# Changing a minibinder against a bacterial DUF1844 protein

The target is a bacterial DUF1844 domain-containing protein.

Target sequence: MSEKEQHERKLIVDEDWKEQARREAEATQAAIDAERQAQQTQMPPASFALLVQSLVSQALVALGDAVHPLTGQRQVDLEMARFHIDMLGVLEEKTKGNLSRHEENALRGWLFDLRLRYVQKREAEQAAGQSEKPAPS

Starting binder sequence: SRERRREAARELLAFLVEFARRAYRAVSDPSSDGIDFEAGLAFMEDSLEQLEEIVKEFEDDPELHSLLQEYKYYFQRFRPKVRRRARQ

Structure prediction before any mutation:
């Protein structure tokens, strides 16, 4: 019932949702760029979308899935990744009931993806450690 | 410009294909217990509608169409597994 009504409302979507997809991609890149600027002089104007993408970017950097803005290299720090993911969880809790449906779905989708990456990265590091052991022969 | 929109579309599709691959592999993985797969499904449903419209704009680009088909491959196999879990 609710899913059917949600689907029907999406079918009334006008042509600006192509622009929405483009804006989401640009906002992700802007969050990465804003993190670099904050380490130099001043932060860009605050917005909820920029806040979310900044936190997501920091988690991706800590997961080694984005280059570190200061070193230009990929580094995995699972403890720091967990911290940034948990901070996004706090943000979700504190904004509950105060987000649009699109904002809520996006934030939940980011948390879903980051938590999956965390689990897979931890397993990959455990497997890499095992494969780096000297062969018994 | 249209070429900038094409490049942004490719980057978005590539990211979402990776998202979909991770989601699909994880939904049957016991180590992913506690993950909110309904959140992933909702996000992928919203994204698919947008991606189909975007790729339609660039009908002459086989890379975009290939990426969309890969996204759909994972989405179509992921969705029923999530919905079966939700009914338990």
């Amino acid at each position: 019932m609710s899913e059917k009504e949600q689907h029907e409302r999406k079918l009334i979507v006008d042509e600006d949702w192509k622009e929405q997809a483009r804006r989401e991609a640009e906002a992700t890149q802007a969050a990465i760029d804003a993190e670099r600027q904050a380490q130099q002089t001043q932060m860009p104007p605050a917005s909820f979308a920029l806040l979310v993408q900044s936190l997501v970017s920091q988690a991706l950097v800590a997961l080694g899935d984005a280059v570190h803005p200061l070193t230009g290299q990929r580094q995995v720090d699972l403890e720091m990744a967990r911290f940034h993911i948990d901070m996004l969880g706090v943000l979700e809790e504190k904004t509950k009931g105060n987000l649009s449906r699109h904002e809520e779905n996006a934030l939940r989708g980011w948390l879903f993806d980051l938590r999956l990456r965390y689990v897979q990265k931890r397993e990959a590091e455990q497997a890499a450690g095992q494969s780096e052991k000297p062969a018994p022969s | 410009s249209r070429e900038r929109r094409r490049e942004a579309a490719r980057e978005l599709l590539a990211f979402l294909v990776e998202f979909a691959r991770r989601a699909y592999r994880a939904v049957s993985d016991p180590s992913s217990d506690g993950i909110d797969f309904e959140a992933g499904l909702a996000f992928m449903e919203d994204s698919l509608e947008q991606l189909e419209e975007i790729v339609k704009e660039f009908e002459d680009d086989p890379e975009l169409h290939s990426l969309l088909q890969e996204y759909k491959y994972y989405f179509q196999r992921f969705r029923p597994k999530v919905r079966r879990r939700a009914r338990q």

Every structure and outcome here is a model's prediction, and none has been checked by experiment.

## A23K + Q50N

The starting binder is our first reference, the design to beat. How does it fare with A23K + Q50N?

Prediction: The mutant is far inferior by the score. In the reference, A23 on binder helix 1 rests against target F112, and Q50 on helix 2 meets target W17. The mutant cannot be placed reliably, so its contacts are unknown. A long, charged lysine may fit poorly beside F112, but either change could be responsible.

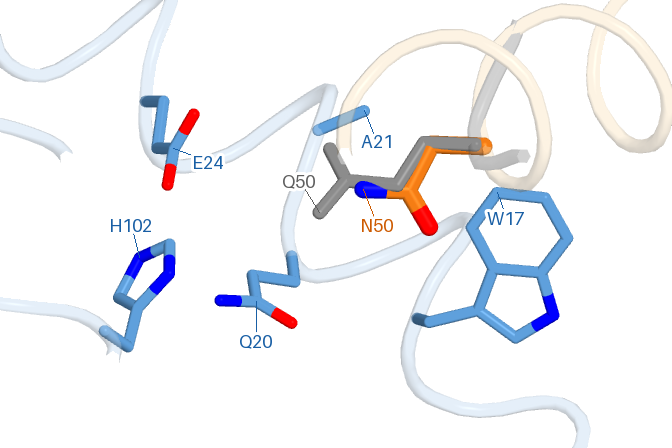
Q50N laid onto the reference pose near target W17, with the old side chain gray, the new one orange and target residues blue. Here and below, any dashes link polar atoms that lie close in one sampled model; the description keeps to bonds found in a majority of the models.

## F19R + Q50D

What happens with F19R + Q50D?

Prediction: By the score this mutant is superior, and it becomes the reference. On binder helix 1, F19 lay against target F112 and D113; R19 touches G109 and forms a salt bridge with D113. Binder D50 keeps the contact with target W17 and pairs with R101. As the binder resettles, its D46 trades a hydrogen bond to target N105 for a salt bridge with R108. These matched charges plausibly help, though neither change is tested alone.

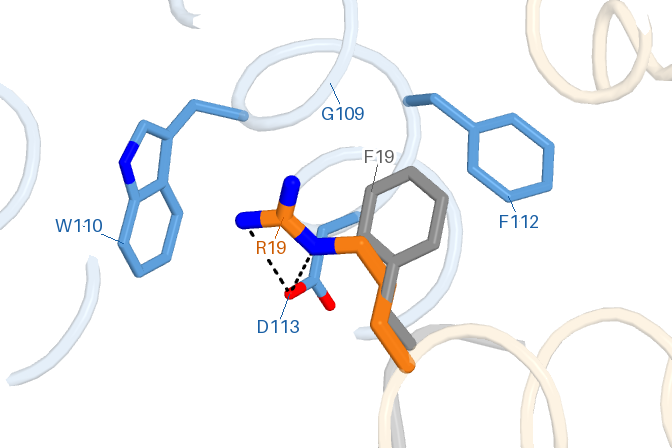
F19R beside target G109, W110, F112 and D113.

## F37D + G40F + D46W + E53M

How does helix 2 respond to F37D + G40F + D46W + E53M?

Prediction: The result is far inferior by the score. No trustworthy placement emerges. Binder F37 had leaned on target F112, G40 had grazed it, D46 had paired with R108, and E53 had brushed K10. Putting charge and bulk near F112 while removing a salt bridge offers several possible causes.

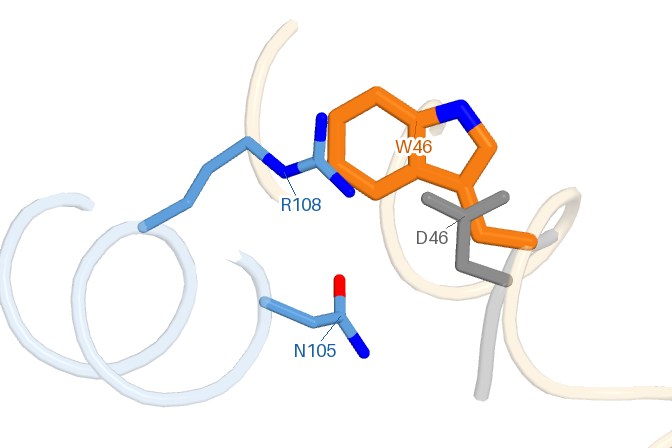
D46W laid onto the reference pose near target N105 and R108.

## R4W + E49Y

What comes of two new aromatic side chains, R4W + E49Y?

Prediction: This pair is inferior by the score. Position 4, on binder helix 1, makes no lasting contact either way. On helix 2, E49 only skimmed target R101, whereas Y49 lies against R9 in an altered pose. The contacts do not explain the decline.

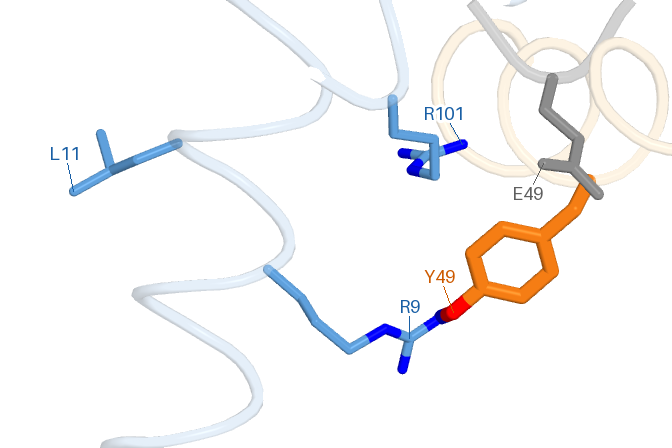
E49Y with target R9, L11 and R101.

## D36P + F43M

Where does D36P + F43M leave the design?

Prediction: The score puts it far inferior to the reference. In the binder's loop, P36 makes fuller contact with target F112 than D36 did. On helix 2, F43 touched target N105 and G109, while M43 touches G109 and F112. But the binder moves, parting its F15 from target W110 and breaking the salt bridge from its R19 to target D113. Those losses may outweigh the added packing.

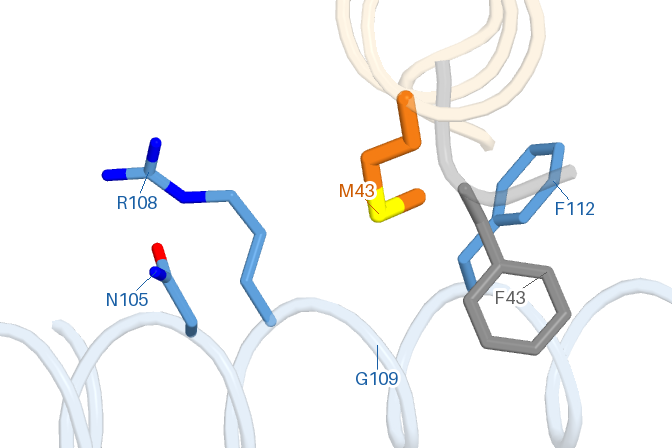
F43M with target N105, R108, G109 and F112.

## F15S + R19L + I35E + K56A

What should we expect from F15S + R19L + I35E + K56A?

Prediction: A far inferior design results, by the score. Binder F15 had rested on target W110, R19 had paired with D113, and loop residue I35 had nestled among F112, R115, L116 and V119. The mutant docks differently: S15 hydrogen-bonds to target E123, while L19 and E35 merely graze Q126 and Q130. Binder position 56 stays out of contact. Removing two hydrophobic anchors and a charge pair probably leaves too little to hold the earlier pose.

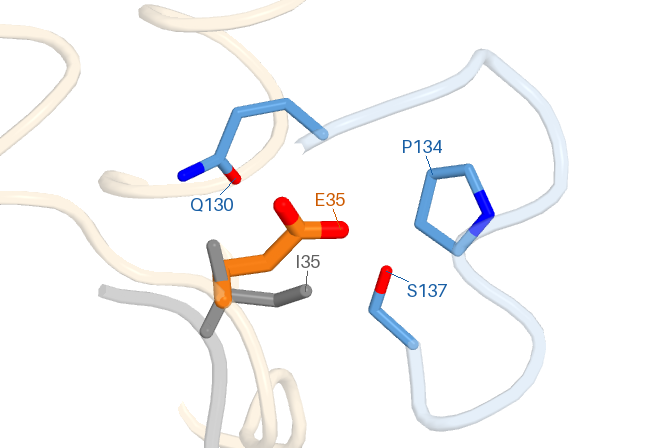
I35E near target Q130, P134 and S137, with the old binder laid onto the new pose.

## F15Y + I54L

How do the conservative changes F15Y + I54L compare?

Prediction: They are far inferior by the score. Binder Y15 hydrogen-bonds to target D113 instead of lying against W110 as F15 did, and the salt bridges from binder R19 and D46 disappear. Position 54, on helix 2, has no regular contact in either design. The added hydroxyl may favor a different arrangement, although I54L could matter through the binder's own fold.

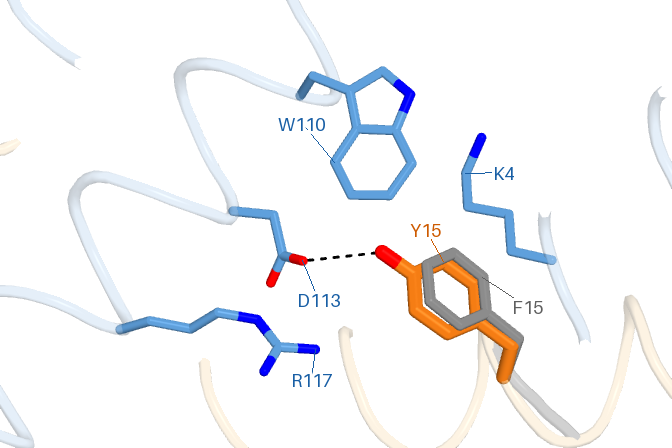
F15Y near target W110, D113 and R117, with the old binder laid onto the new pose.

## E18R + F43I

What is the effect of E18R + F43I?

Prediction: The mutant proves superior by the score and is the new reference. Position 18, on binder helix 1, stays clear of the target. I43 exchanges phenylalanine's contacts with target N105 and G109 for R108 and F112. Binder R22 and A23 now reach target L116, while R19 loses its salt bridge and F37 leaves target F112. Compact, branched isoleucine may seat the helix better. Simply reaching F112 cannot be the whole explanation, since M43 did that too.

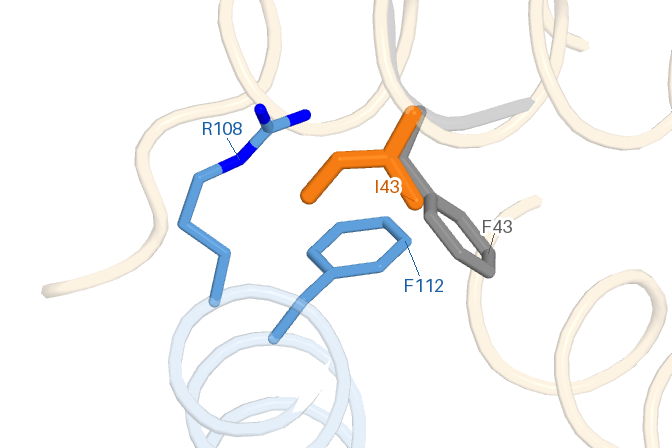
F43I beside target R108 and F112, with the old binder laid onto the new pose.

## S31L + I43F

What does S31L + I43F do to this reference?

Prediction: By the score, the outcome is far inferior. In the binder's loop, S31 grazed target R122, and L31 only grazes R122 and Q126. Binder F43 returns to target N105 and G109, giving up isoleucine's contacts with R108 and F112. That exchange is a plausible cause, though the leucine may contribute.

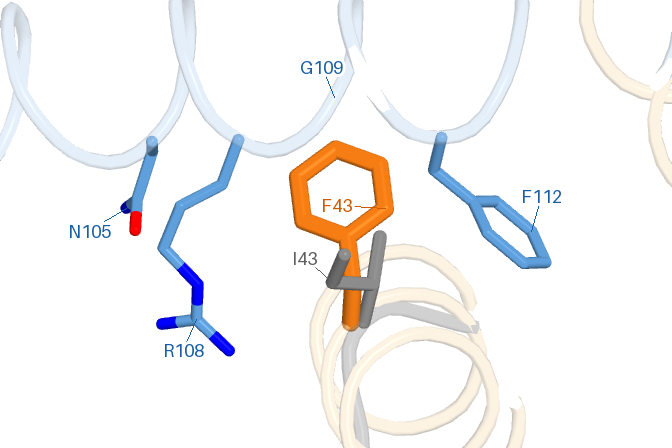
I43F among target N105, R108, G109 and F112.

## R21K + D29S + S31L + M44L

How does R21K + D29S + S31L + M44L turn out?

Prediction: It is superior by the score, so all four changes enter the reference. In the binder's loop, D29 sat near the like-charged target E123; S29 hydrogen-bonds to it instead. L31 now lies against target R122 and E123. Binder L44, on helix 2, keeps methionine's contact with target F112, and K21, on helix 1, stays out of contact. Binder R19 takes over the salt bridge to target D113 from R22, which hydrogen-bonds to Q120. Relieving repulsion may let the loop settle, which would explain why L31 makes fuller contact here.

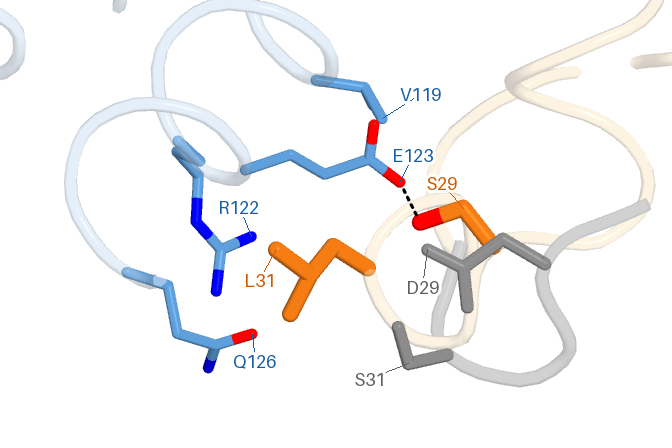
S31L + D29S near target V119, R122, E123 and Q126, with the old binder laid onto the new pose.

## S32L + I43F

What follows from S32L + I43F?

Prediction: The mutant comes out far inferior by the score. Binder loop position 32 only brushes target V119, whether serine or leucine. Binder F43 again swaps target R108 and F112 for N105 and G109. Some contacts return elsewhere, but binder A23 leaves target L116 and L31 leaves R122. The larger ring may be nudging the whole binder off its seat.

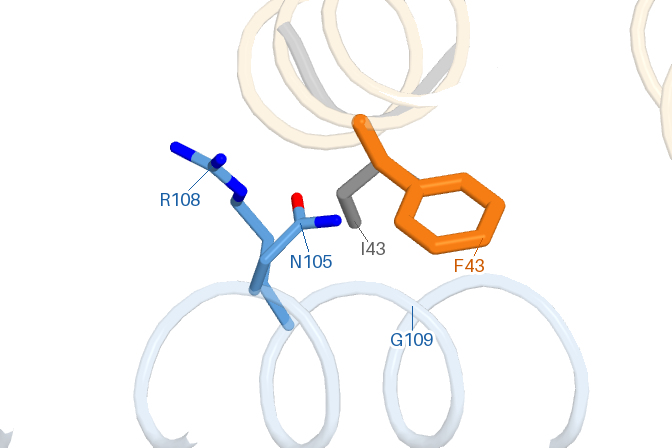
I43F near target N105, R108 and G109, with the old binder laid onto the new pose.

## F15Y + R19L + A23W + R77D

How does the binder take F15Y + R19L + A23W + R77D?

Prediction: The score rates it far inferior. Binder Y15 loses target W110, and L19 cannot form a salt bridge with D113. Binder W23 keeps target F112 and hydrogen-bonds to D113, but gives up L116. Position 77, on helix 3, remains away from the interface. Binder S29 and L31 also lose contacts, suggesting that the reshaped helix 1 face displaces the loop.

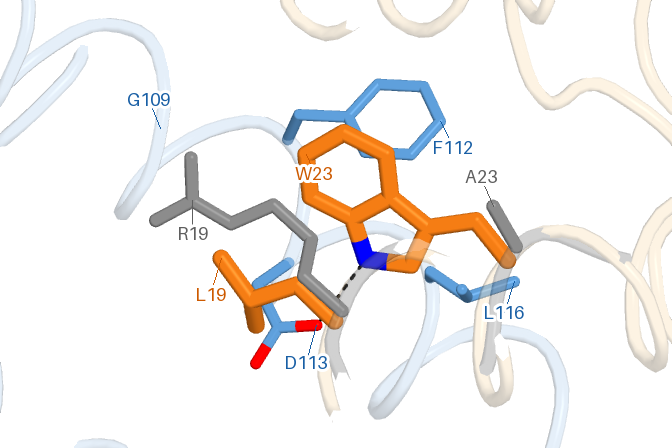
A23W + R19L near target G109, F112, D113 and L116, with the old binder laid onto the new pose.

## R25Q + I43F

Where does R25Q + I43F stand?

Prediction: It is inferior to the reference by the score. On binder helix 1, R25 skimmed target Q120, and Q25 skims Q120 and E123. Binder F43 touches only target G109, so losing R108 and F112 looks the more consequential difference.

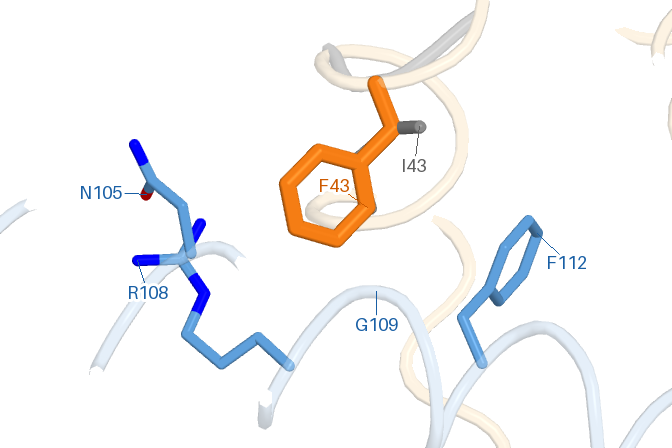
I43F with target N105, R108, G109 and F112, the old binder laid onto the new pose.

## S28G + I43F

And what of S28G + I43F?

Prediction: The score marks this mutant as inferior. Position 28, at the end of binder helix 1, has no lasting contact before or after. Here F43 keeps target R108 and F112 and adds G109. Binder R25 gains a salt bridge with target E123, but A23 loses F112 and R19 loses its packing against D113. Phenylalanine's drawback may therefore lie in how it positions the binder, more than in which residues it touches.

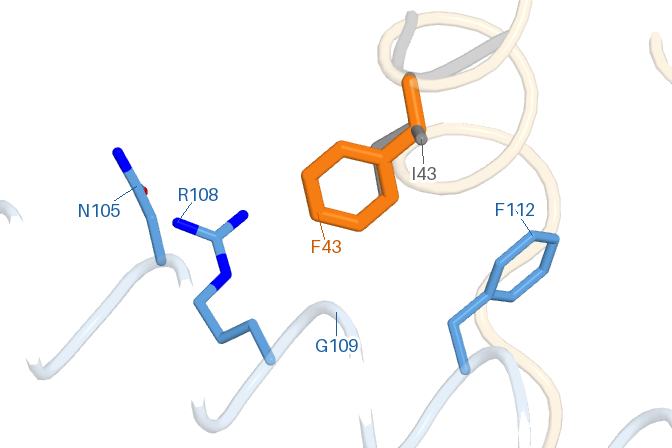
I43F beside target N105, R108, G109 and F112, with the old binder laid onto the new pose.

## F15N + K21M + R25P + R77Q

What does F15N + K21M + R25P + R77Q bring?

Prediction: This combination is far inferior by the score. None of the four new binder residues holds a contact with the target. N15 gives up the aromatic contact with target W110, and P25 no longer brushes Q120. Proline, which lacks a backbone NH, may also distort helix 1.

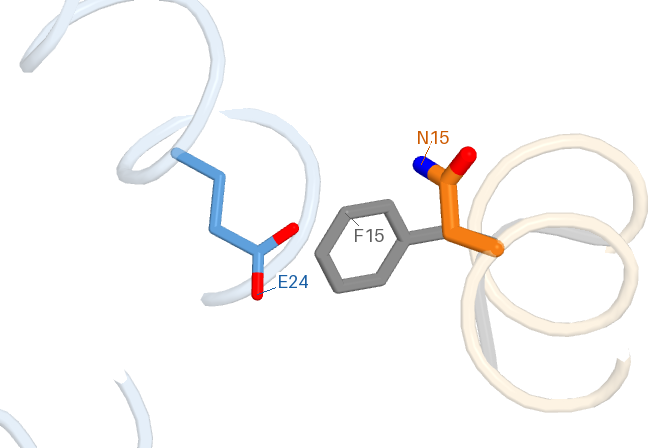
F15N with target E24, the old binder laid onto the new pose.

## R25Q + A26L

How does R25Q + A26L measure up?

Prediction: The two designs are about level by the score, and the reference stays. Binder Q25 grazes target Q120 as arginine did. Next door on helix 1, A26 had only slight contact with target L116 and V119, while L26 lies against both and Q120. Binder A23 loses target L116, however, so the added packing may be partly a trade.

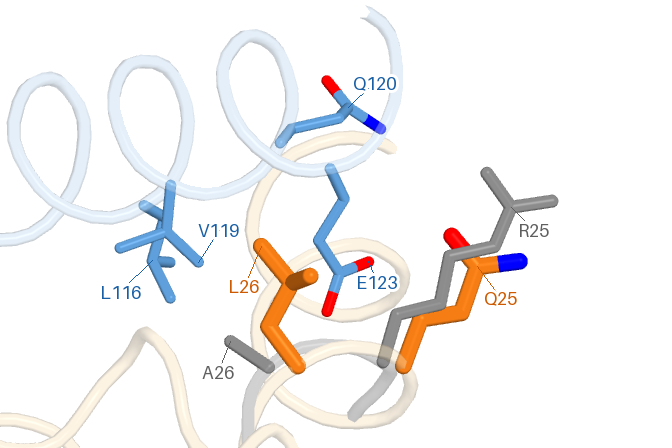
A26L + R25Q near target L116, V119, Q120 and E123, with the old binder laid onto the new pose.

## What this target wants

The best design carries F19R + Q50D, E18R + F43I and R21K + D29S + S31L + M44L. By the score it is far superior to the start, and its interface is predicted with confidence.

Final binder sequence: SRERRREAARELLAFLVRRAKRAYRAVSSPLSDGIDFEAGLAILEDSLEDLEEIVKEFEDDPELHSLLQEYKYYFQRFRPKVRRRARQ

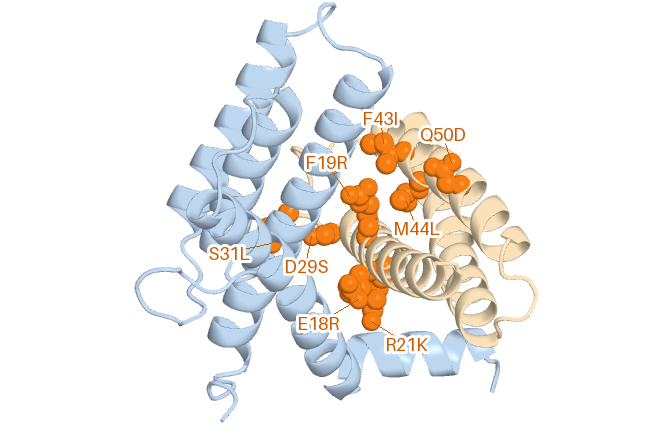
The whole final complex, with the target pale blue, the binder pale orange and side chains that differ from the start as orange spheres.

The predictions favor a nonpolar surface around target F112 and L116. Binder A23 and I35 touch both, while I43 and L44 add to the cover over F112. They favor a small side chain at 23 and isoleucine at 43, where every mutant restoring phenylalanine is inferior. They also favor binder F15 against target W110: every mutant replacing it, even with tyrosine, is far inferior.

Around this patch, the favored binder has R19 pairing with target D113 and R22 reaching L116 and Q120. In its loop, neutral S29 hydrogen-bonds to target E123, and L31 lies against R122 and E123.

The predictions argue against bulk or charge at binder position 23, an acid at 29 or 35, and proline within helix 1. Because changes always come in groups here, these preferences are inferences, strongest at positions 15 and 43, where the pattern repeats.